User: The target is a response regulatory domain-containing protein from Bdellovibrio: MDTSLALENQITSAVLSNMMLDTEPYRFLIVEDDMGQWPLWENIIRSAFPNAHIDWETSEAGAEALLRHSFHTEKPYDLVISDVFLDGEDTGIDLWSRYGEVSDHFVFVSSMSLSNFDALVHSARNTTDNLPFYLQKPLQVQKCKEIIQALL
The starting design is a 70-residue minibinder: QILGSVTTTFPSGDTLTFALLEGGRLRMVAEVDGKEYMNTVPVEEKDLAIKIAKIYMRDDLEALEAAANQ

Folding the sequences together gives this model.
Amino acid sequence: MDTSLALENQITSAVLSNMMLDTEPYRFLIVEDDMGQWPLWENIIRSAFPNAHIDWETSEAGAEALLRHSFHTEKPYDLVISDVFLDGEDTGIDLWSRYGEVSDHFVFVSSMSLSNFDALVHSARNTTDNLPFYLQKPLQVQKCKEIIQALL
Amino acid sequence: QILGSVTTTFPSGDTLTFALLEGGRLRMVAEVDGKEYMNTVPVEEKDLAIKIAKIYMRDDLEALEAAANQ
Repeated sequence: MDTSLALENQITSAVLSNMMLDTEPYRFLIVEDDMGQWPLWENIIRSAFPNAHIDWETSEAGAEALLRHSFHTEKPYDLVISDVFLDGEDTGIDLWSRYGEVSDHFVFVSSMSLSNFDALVHSARNTTDNLPFYLQKPLQVQKCKEIIQALL
Repeated sequence: QILGSVTTTFPSGDTLTFALLEGGRLRMVAEVDGKEYMNTVPVEEKDLAIKIAKIYMRDDLEALEAAANQ
């Protein structure tokens, strides 16, 4: 093997490795107590962002722990998607009220009417300018994908 | 805390509402096929709100375009 060719291959490999280190995948947190819905979310997210980092939780308490960890490690989630009613005593509204500012975007998904959702959000009172999004179930997969792409 | 709002009703019955809120926030509510969607953004990101509204209302906008081209 020619020494010149070996050096050229070494330089090419280093450039490719450096290019792969220049981008970090988007980070998603999905808070949904019905695990049967997790493949739907994975399909939506991965079709838009094949290399996405996705964390999954079923409860406010579990999601809160992940959001707190993401804050302490300075690796915030780009998008949190949460149902309103979750496993345990606390809701996605409680999660948003306490930790919604830790994530860049916070999206609610629910079958309830917007007026009922607004009443819950208003009652929870968030003292910050965290601005939740609301998508009423059943979801339209293609529109949901495009909304996520527009946010990021 | 709403400072002003505009609602558009499409021939389908679908609606799109933009509301300017206190604190420089723009709230968009879309009702499409009986389902409701909402997002709130800083007013500086109004182009994002419009982009999202176009995604929700795509079928309605295409229907208006088709009617206008008759």
Where do they meet?

Model: The binder's fourth strand pairs with the target strand running from F133 to Q136, while the binder's helix 1 lies against target helix residues K143, E146, I147 and A150. Salt bridges join binder R27 to target D118 and binder R58 to target E146. All structures and binding effects here come from computation, not experiment.

User: Binder I55, in helix 1, rests against target K143, E146 and I147. What consequence does I55R have for binding?

Model: Predicted binding becomes much weaker, and the candidate has no reliable bound structure. A long, charged arginine probably suits the nonpolar surface of target I147 poorly and may repel K143.

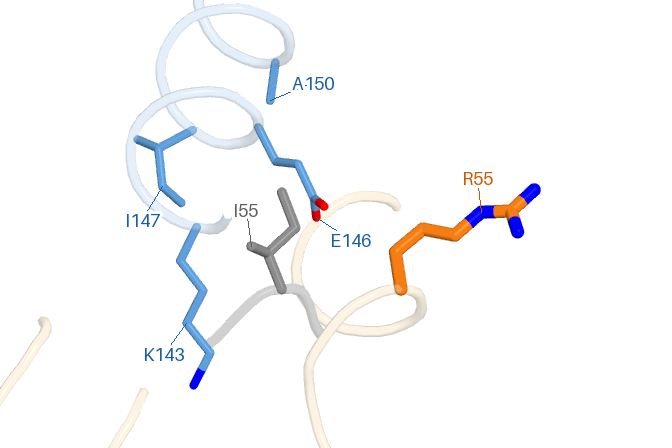
Binder I55R overlaid on the starting pose, with the old side chain gray, the new one orange, and target K143, E146, I147 and A150 blue. Here and below, any dashes link polar atoms that lie close in one sampled model; some don't hold up in repeat predictions, and the text doesn't count them.

User: In the same helix, binder K51 touches target A150. Tag the K51H candidate as better, worse or a tie.

Model: Worse, by prediction, with its placement uncertain. Histidine's short, rigid side chain may not lie across target A150 as flexible lysine does.

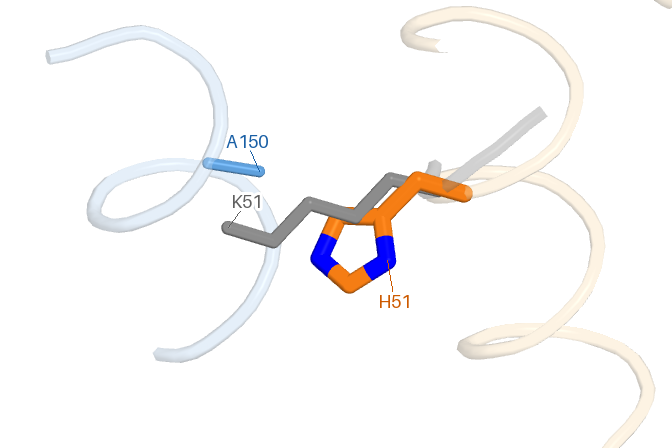
Binder K51H beside target A150.

User: Binder N39, in strand 4, sits against target F133. Does the N39D candidate hold on more tightly?

Model: Seemingly not; its predicted grip loosens sharply, and no clear binding mode emerges. Aspartate is nearly the same shape as asparagine, so the likely cost is a negative charge against an aromatic ring.

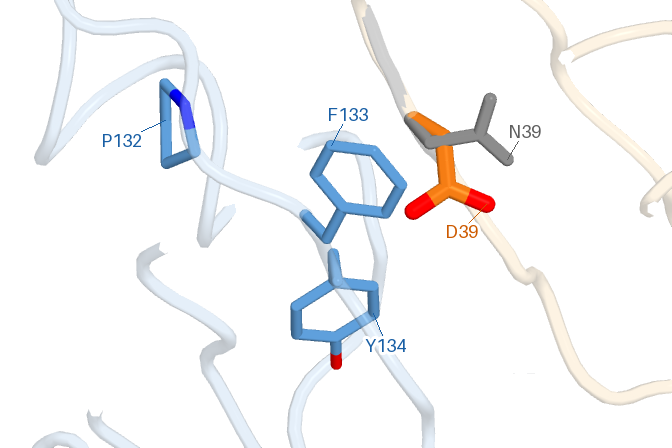
Binder N39D overlaid on the starting pose, with target P132, F133 and Y134.

User: Binder R25, in strand 3, contacts target L131. Quick question: does R25K improve binding?

Model: Yes, predicted binding goes up, so this candidate replaces the starting design as the reference, on which the next mutation is made. K25 still contacts target L131. Lysine keeps the charge with a smaller tip, but the contacts do not explain the gain.

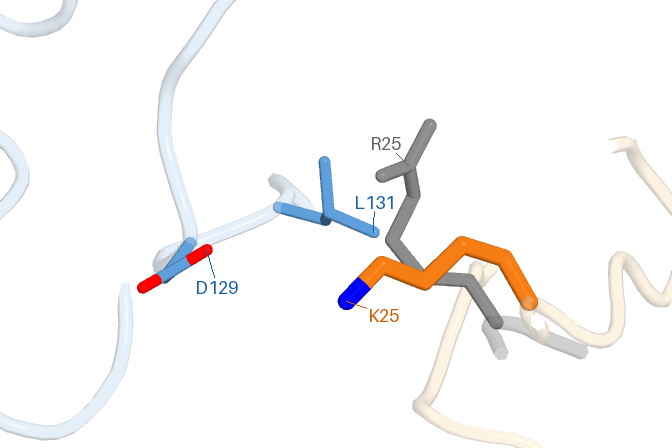
Binder R25K with target D129 and L131.

User: K51I changes the binder lysine lying against target A150. Would it bind better or worse than the reference?

Model: Far worse in the prediction, which cannot place it with confidence. Isoleucine is shorter and branches near the backbone; its nonpolar surface apparently does not make up for lysine's reach or charge.

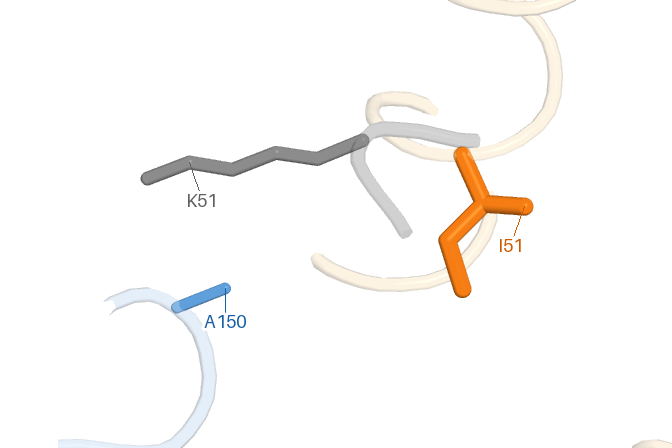
Binder K51I overlaid on the reference pose, beside target A150.

User: Is the interaction likely to be reinforced by I55L, where the binder's isoleucine meets target K143, E146 and I147?

Model: No, it is predicted to be badly undermined, leaving no dependable pose. Leucine matches isoleucine in size and is similarly nonpolar, which suggests that the position of the branch matters here.

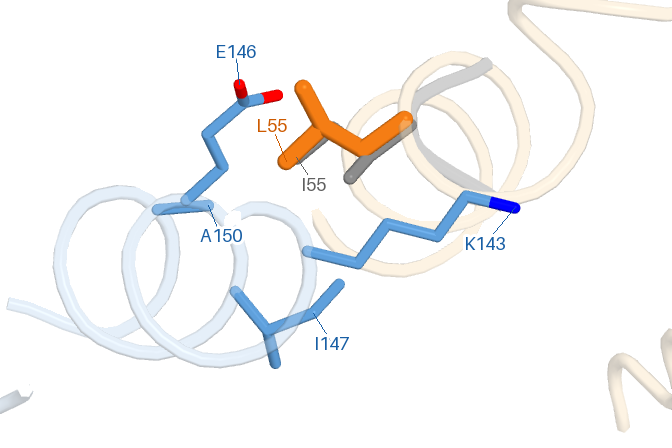
Binder I55L overlaid on the reference pose, with target K143, E146, I147 and A150.

User: In the reference, binder M38 on strand 4 nestles against target L114, F117 and Y134, and its backbone hydrogen-bonds to that of Y134. What does M38W do to binding?

Model: Computed binding becomes far weaker, with no trustworthy arrangement of the pair. Methionine can bend to fit among these side chains, whereas tryptophan is probably too broad and stiff.

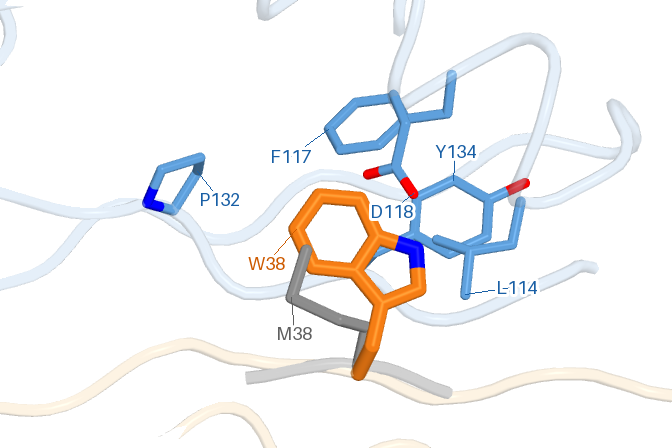
Binder M38W overlaid on the reference pose, among target L114, F117, D118, P132 and Y134.

User: K51L puts leucine in place of the binder lysine touching target A150. Better, worse or a tie?

Model: Worse, by a wide predicted margin, and the complex is poorly defined. Leucine suits helices well, so the loss of lysine's charge or length is a likelier cause than a disturbed helix.

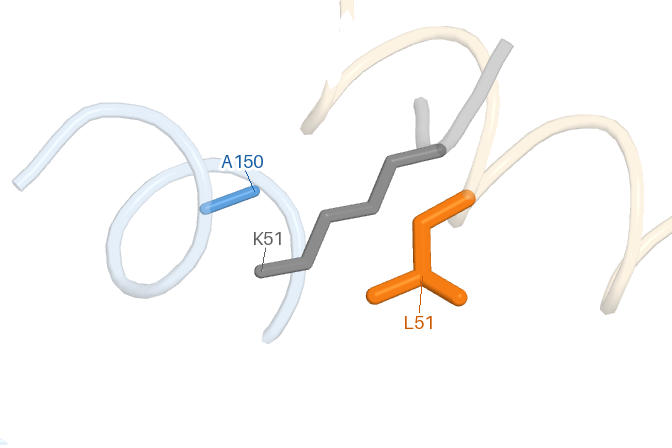
Binder K51L overlaid on the reference pose, next to target A150.

User: With R25K now in place, binder K51 still meets target A150. Does K51H hold on more tightly in this background?

Model: Seemingly not; its modelled grip loosens greatly, and its placement is again uncertain. Histidine appears to be a poor stand-in for this lysine with either residue at binder position 25.

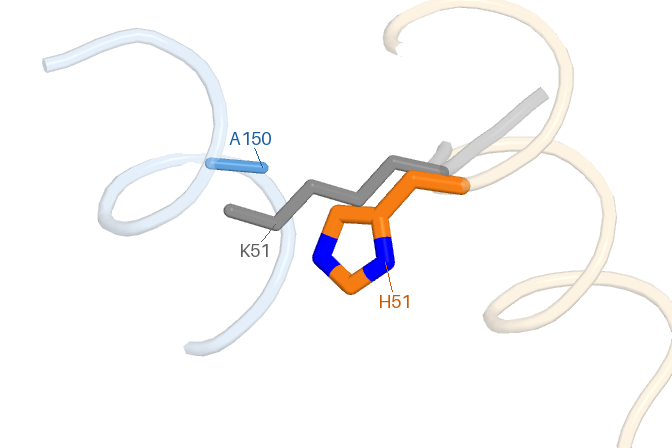
Binder K51H with target A150.

User: Binder I52, in helix 1, touches target F133 and I147 in the reference. Does I52W make it bind better?

Model: No, it is predicted to bind much worse, without a settled position on the target. Isoleucine fits where the target's strand and helix come together, and tryptophan probably overfills that space.

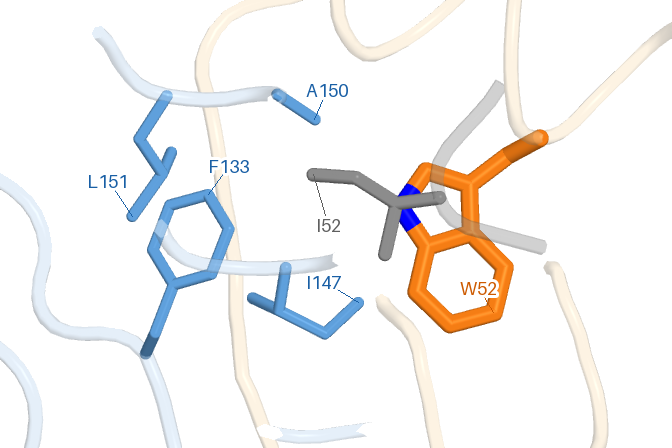
Binder I52W overlaid on the reference pose, with target F133, I147, A150 and L151.

User: Binder Y56, in helix 1, leans on target L135 and I147, and its backbone hydrogen-bonds to K143. Would Y56D bind better or worse than the reference?

Model: Much worse, according to the prediction, and its contacts cannot be read reliably. Aspartate likely gives up nonpolar packing while placing a charge where water has little access.

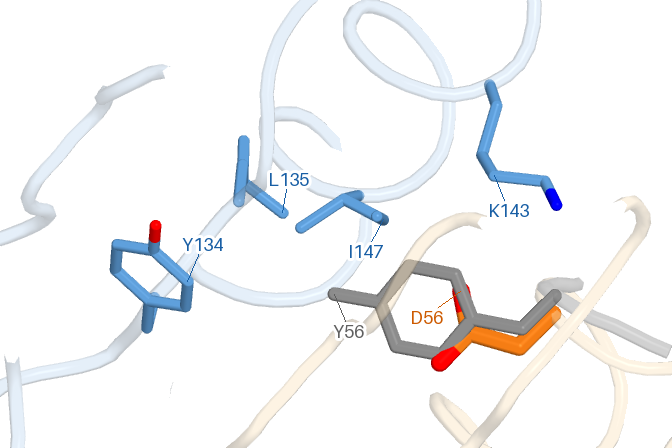
Binder Y56D with target Y134, L135, K143 and I147.

User: Is K51W likely to reinforce the interaction where the binder's lysine meets target A150?

Model: No, it is expected to undermine it severely, and no convincing complex results. Histidine, isoleucine, leucine and tryptophan all fall short, suggesting that lysine's flexibility or charge matters beyond what its contact with alanine reveals.

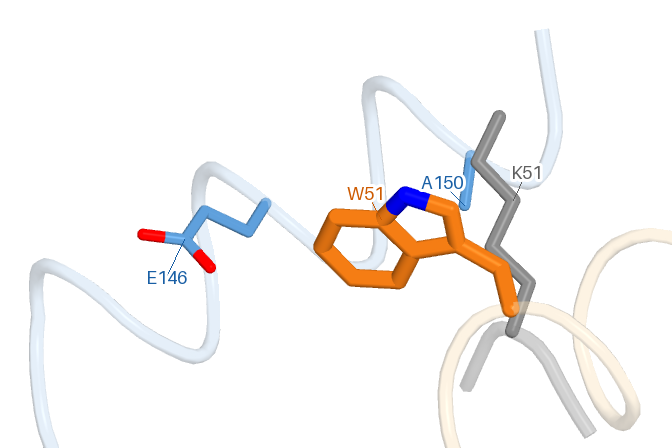
Binder K51W overlaid on the reference pose, near target E146 and A150.

User: Binder E36, in strand 4, lies against target L114 and hydrogen-bonds to its backbone, while E36's own backbone bonds to target Q136. What consequence does E36T have?

Model: Predicted binding becomes much weaker, and the binding mode is unclear. Threonine suits strands but is probably too short to reach the backbone of target L114.

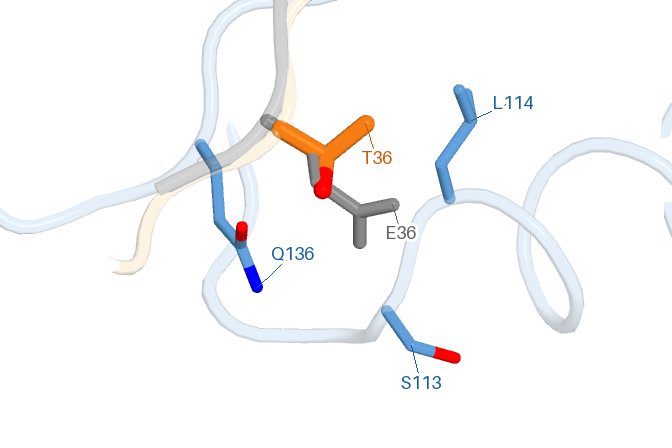
Binder E36T overlaid on the reference pose, with target S113, L114 and Q136.

User: Y56L replaces the binder tyrosine that touches target L135 and I147 and bonds through its backbone to K143. Tag it better, worse or a tie.

Model: Better, as predicted binding goes, so Y56L joins R25K in the reference. L56 keeps the bond to target K143 and the contact with I147 but no longer touches L135, and binder V41 loses contact with target F133. A compact nonpolar residue may let the helix sit more comfortably, though the lost contacts do not themselves explain a gain.

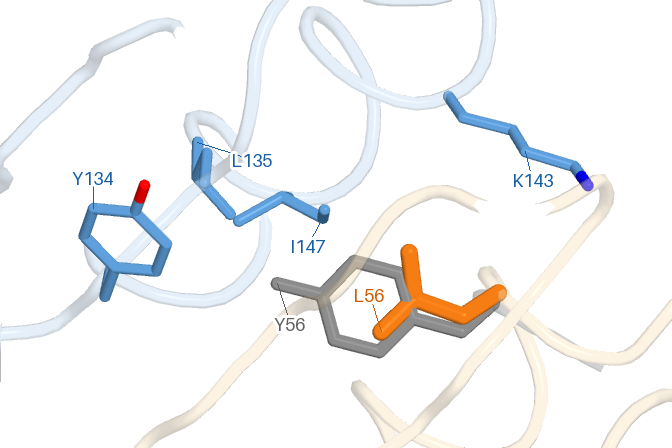
Binder Y56L with target Y134, L135, K143 and I147.

User: Binder I55 still rests on target K143, E146 and I147. Does the I55W candidate hold on more tightly?

Model: Seemingly not; its computed grip is far looser, with no well-defined pose. Together with arginine and leucine, tryptophan points to a site that prefers isoleucine's particular shape.

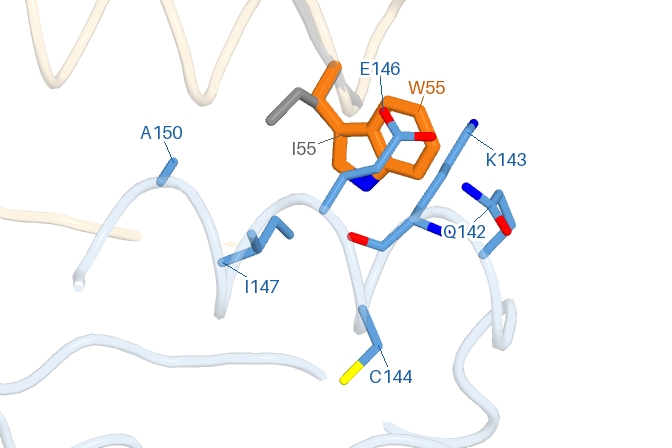
Binder I55W overlaid on the reference pose, with target Q142, K143, C144, E146, I147 and A150.

User: Binder D59, in helix 1, only grazes target K143. Quick question: does D59W improve binding?

Model: No, predicted binding is worse. W59 makes no consistent contact with the target. The mutation may leave a large ring exposed while removing a loose attraction between aspartate and target K143.

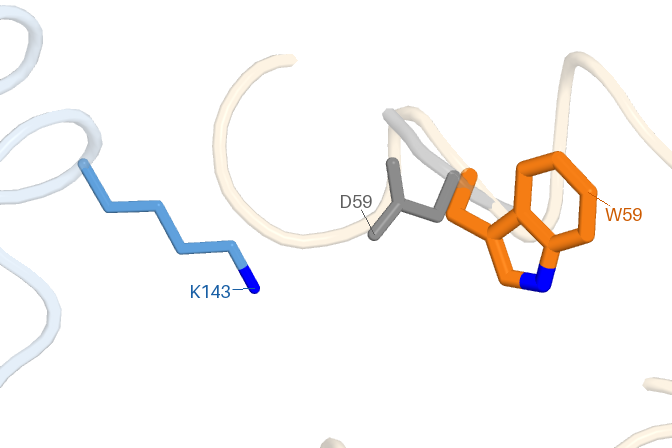
Binder D59W near target K143.

User: Binder L56 touches target I147 and bonds through its backbone to K143. Would L56Q bind better or worse than the reference?

Model: Worse than the reference in the prediction, so leucine stays. Q56 keeps both interactions, and binder V41 regains target F133. The likely drawback is chemical: a polar amide is a poorer partner for target I147 than leucine is.

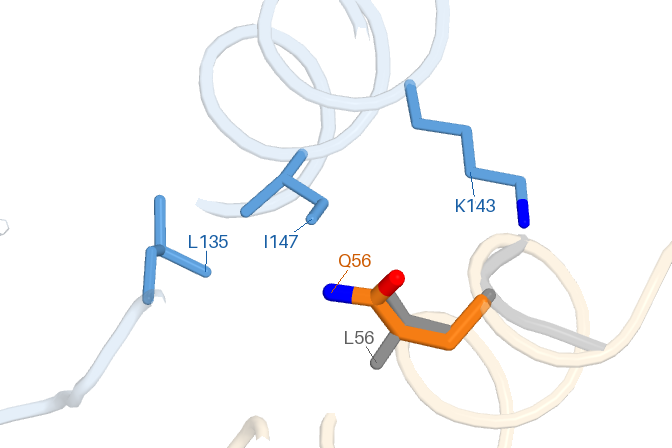
Binder L56Q with target L135, K143 and I147.

User: On strand 4, binder N39 lies against target F133. Is the interaction likely to be reinforced by N39Q?

Model: Yes, it is predicted to be reinforced, and N39Q is carried into the reference. Q39 stays on target F133. Binder M38 now touches target P132, binder T40 forms a backbone-to-backbone hydrogen bond with P132, and binder P42 meets target L131, although binder L48 loses target A150. The longer, still neutral side chain may let the strands pair over a greater length.

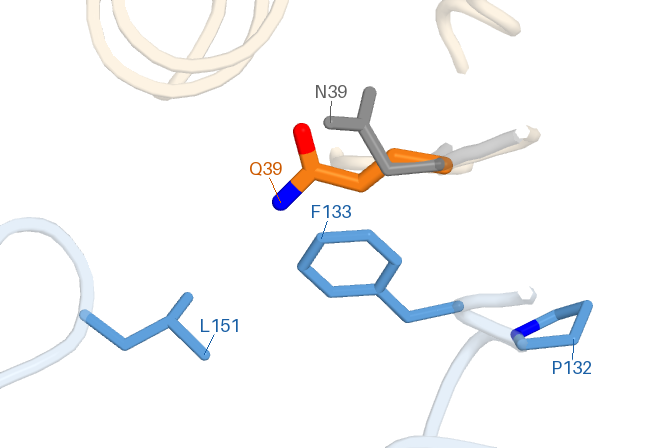
Binder N39Q with target P132, F133 and L151.

User: Binder E36 still touches target L114, bonds to its backbone and pairs with target Q136. What does E36L do to binding?

Model: Modelled binding becomes far weaker, with no reliable placement. Leucine could offer nonpolar contact, but its side chain cannot hydrogen-bond. As with threonine, the probable loss is glutamate's bond to the target L114 backbone.

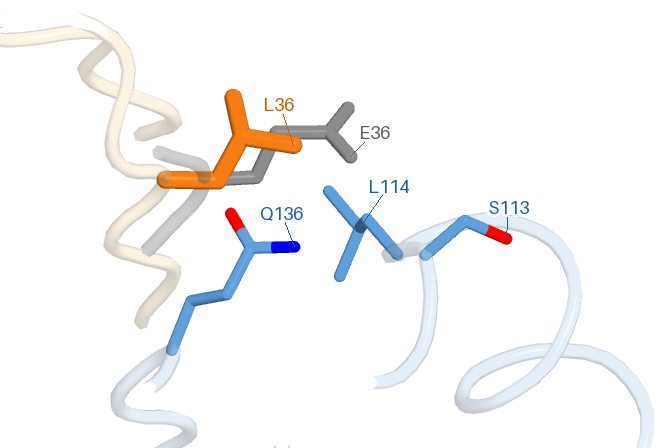
Binder E36L overlaid on the reference pose, with target S113, L114 and Q136.

User: Which design comes out best overall?

Model: R25K+Y56L+N39Q, which has a confidently modelled interface and is predicted to bind far better than the start. Its sequence is: QILGSVTTTFPSGDTLTFALLEGGKLRMVAEVDGKEYMQTVPVEEKDLAIKIAKILMRDDLEALEAAANQ

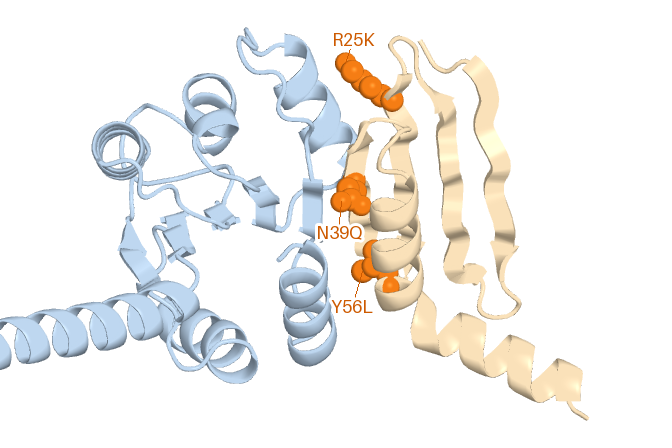
The whole final complex, with the target pale blue, the binder pale orange and the side chains changed by R25K+Y56L+N39Q as orange spheres.

User: What does this target want from a binder?

Model: The predictions favor a paired strand backed by a closely fitting helix. On the strand, the backbones of binder E36, M38 and T40 bond to target Q136, Y134 and P132, respectively. The preferred side chains are glutamate at 36 to reach the target L114 backbone, pliable methionine at 38, and neutral glutamine at 39 against target F133.

On the helix, they favor isoleucine at 52 and 55 and leucine at 56, all around target I147, with lysine at 51 across target A150. On strand 3, lysine is preferred to arginine at 25. The salt bridges from binder R27 and R58 persist, though no mutation tests their worth.

The predictions argue against tryptophan at 38, 51, 52, 55 or 59, aspartate at 39 or 56, and glutamine at 56. They also disfavor every replacement tried for binder E36, K51 and I55, even one as mild as I55L.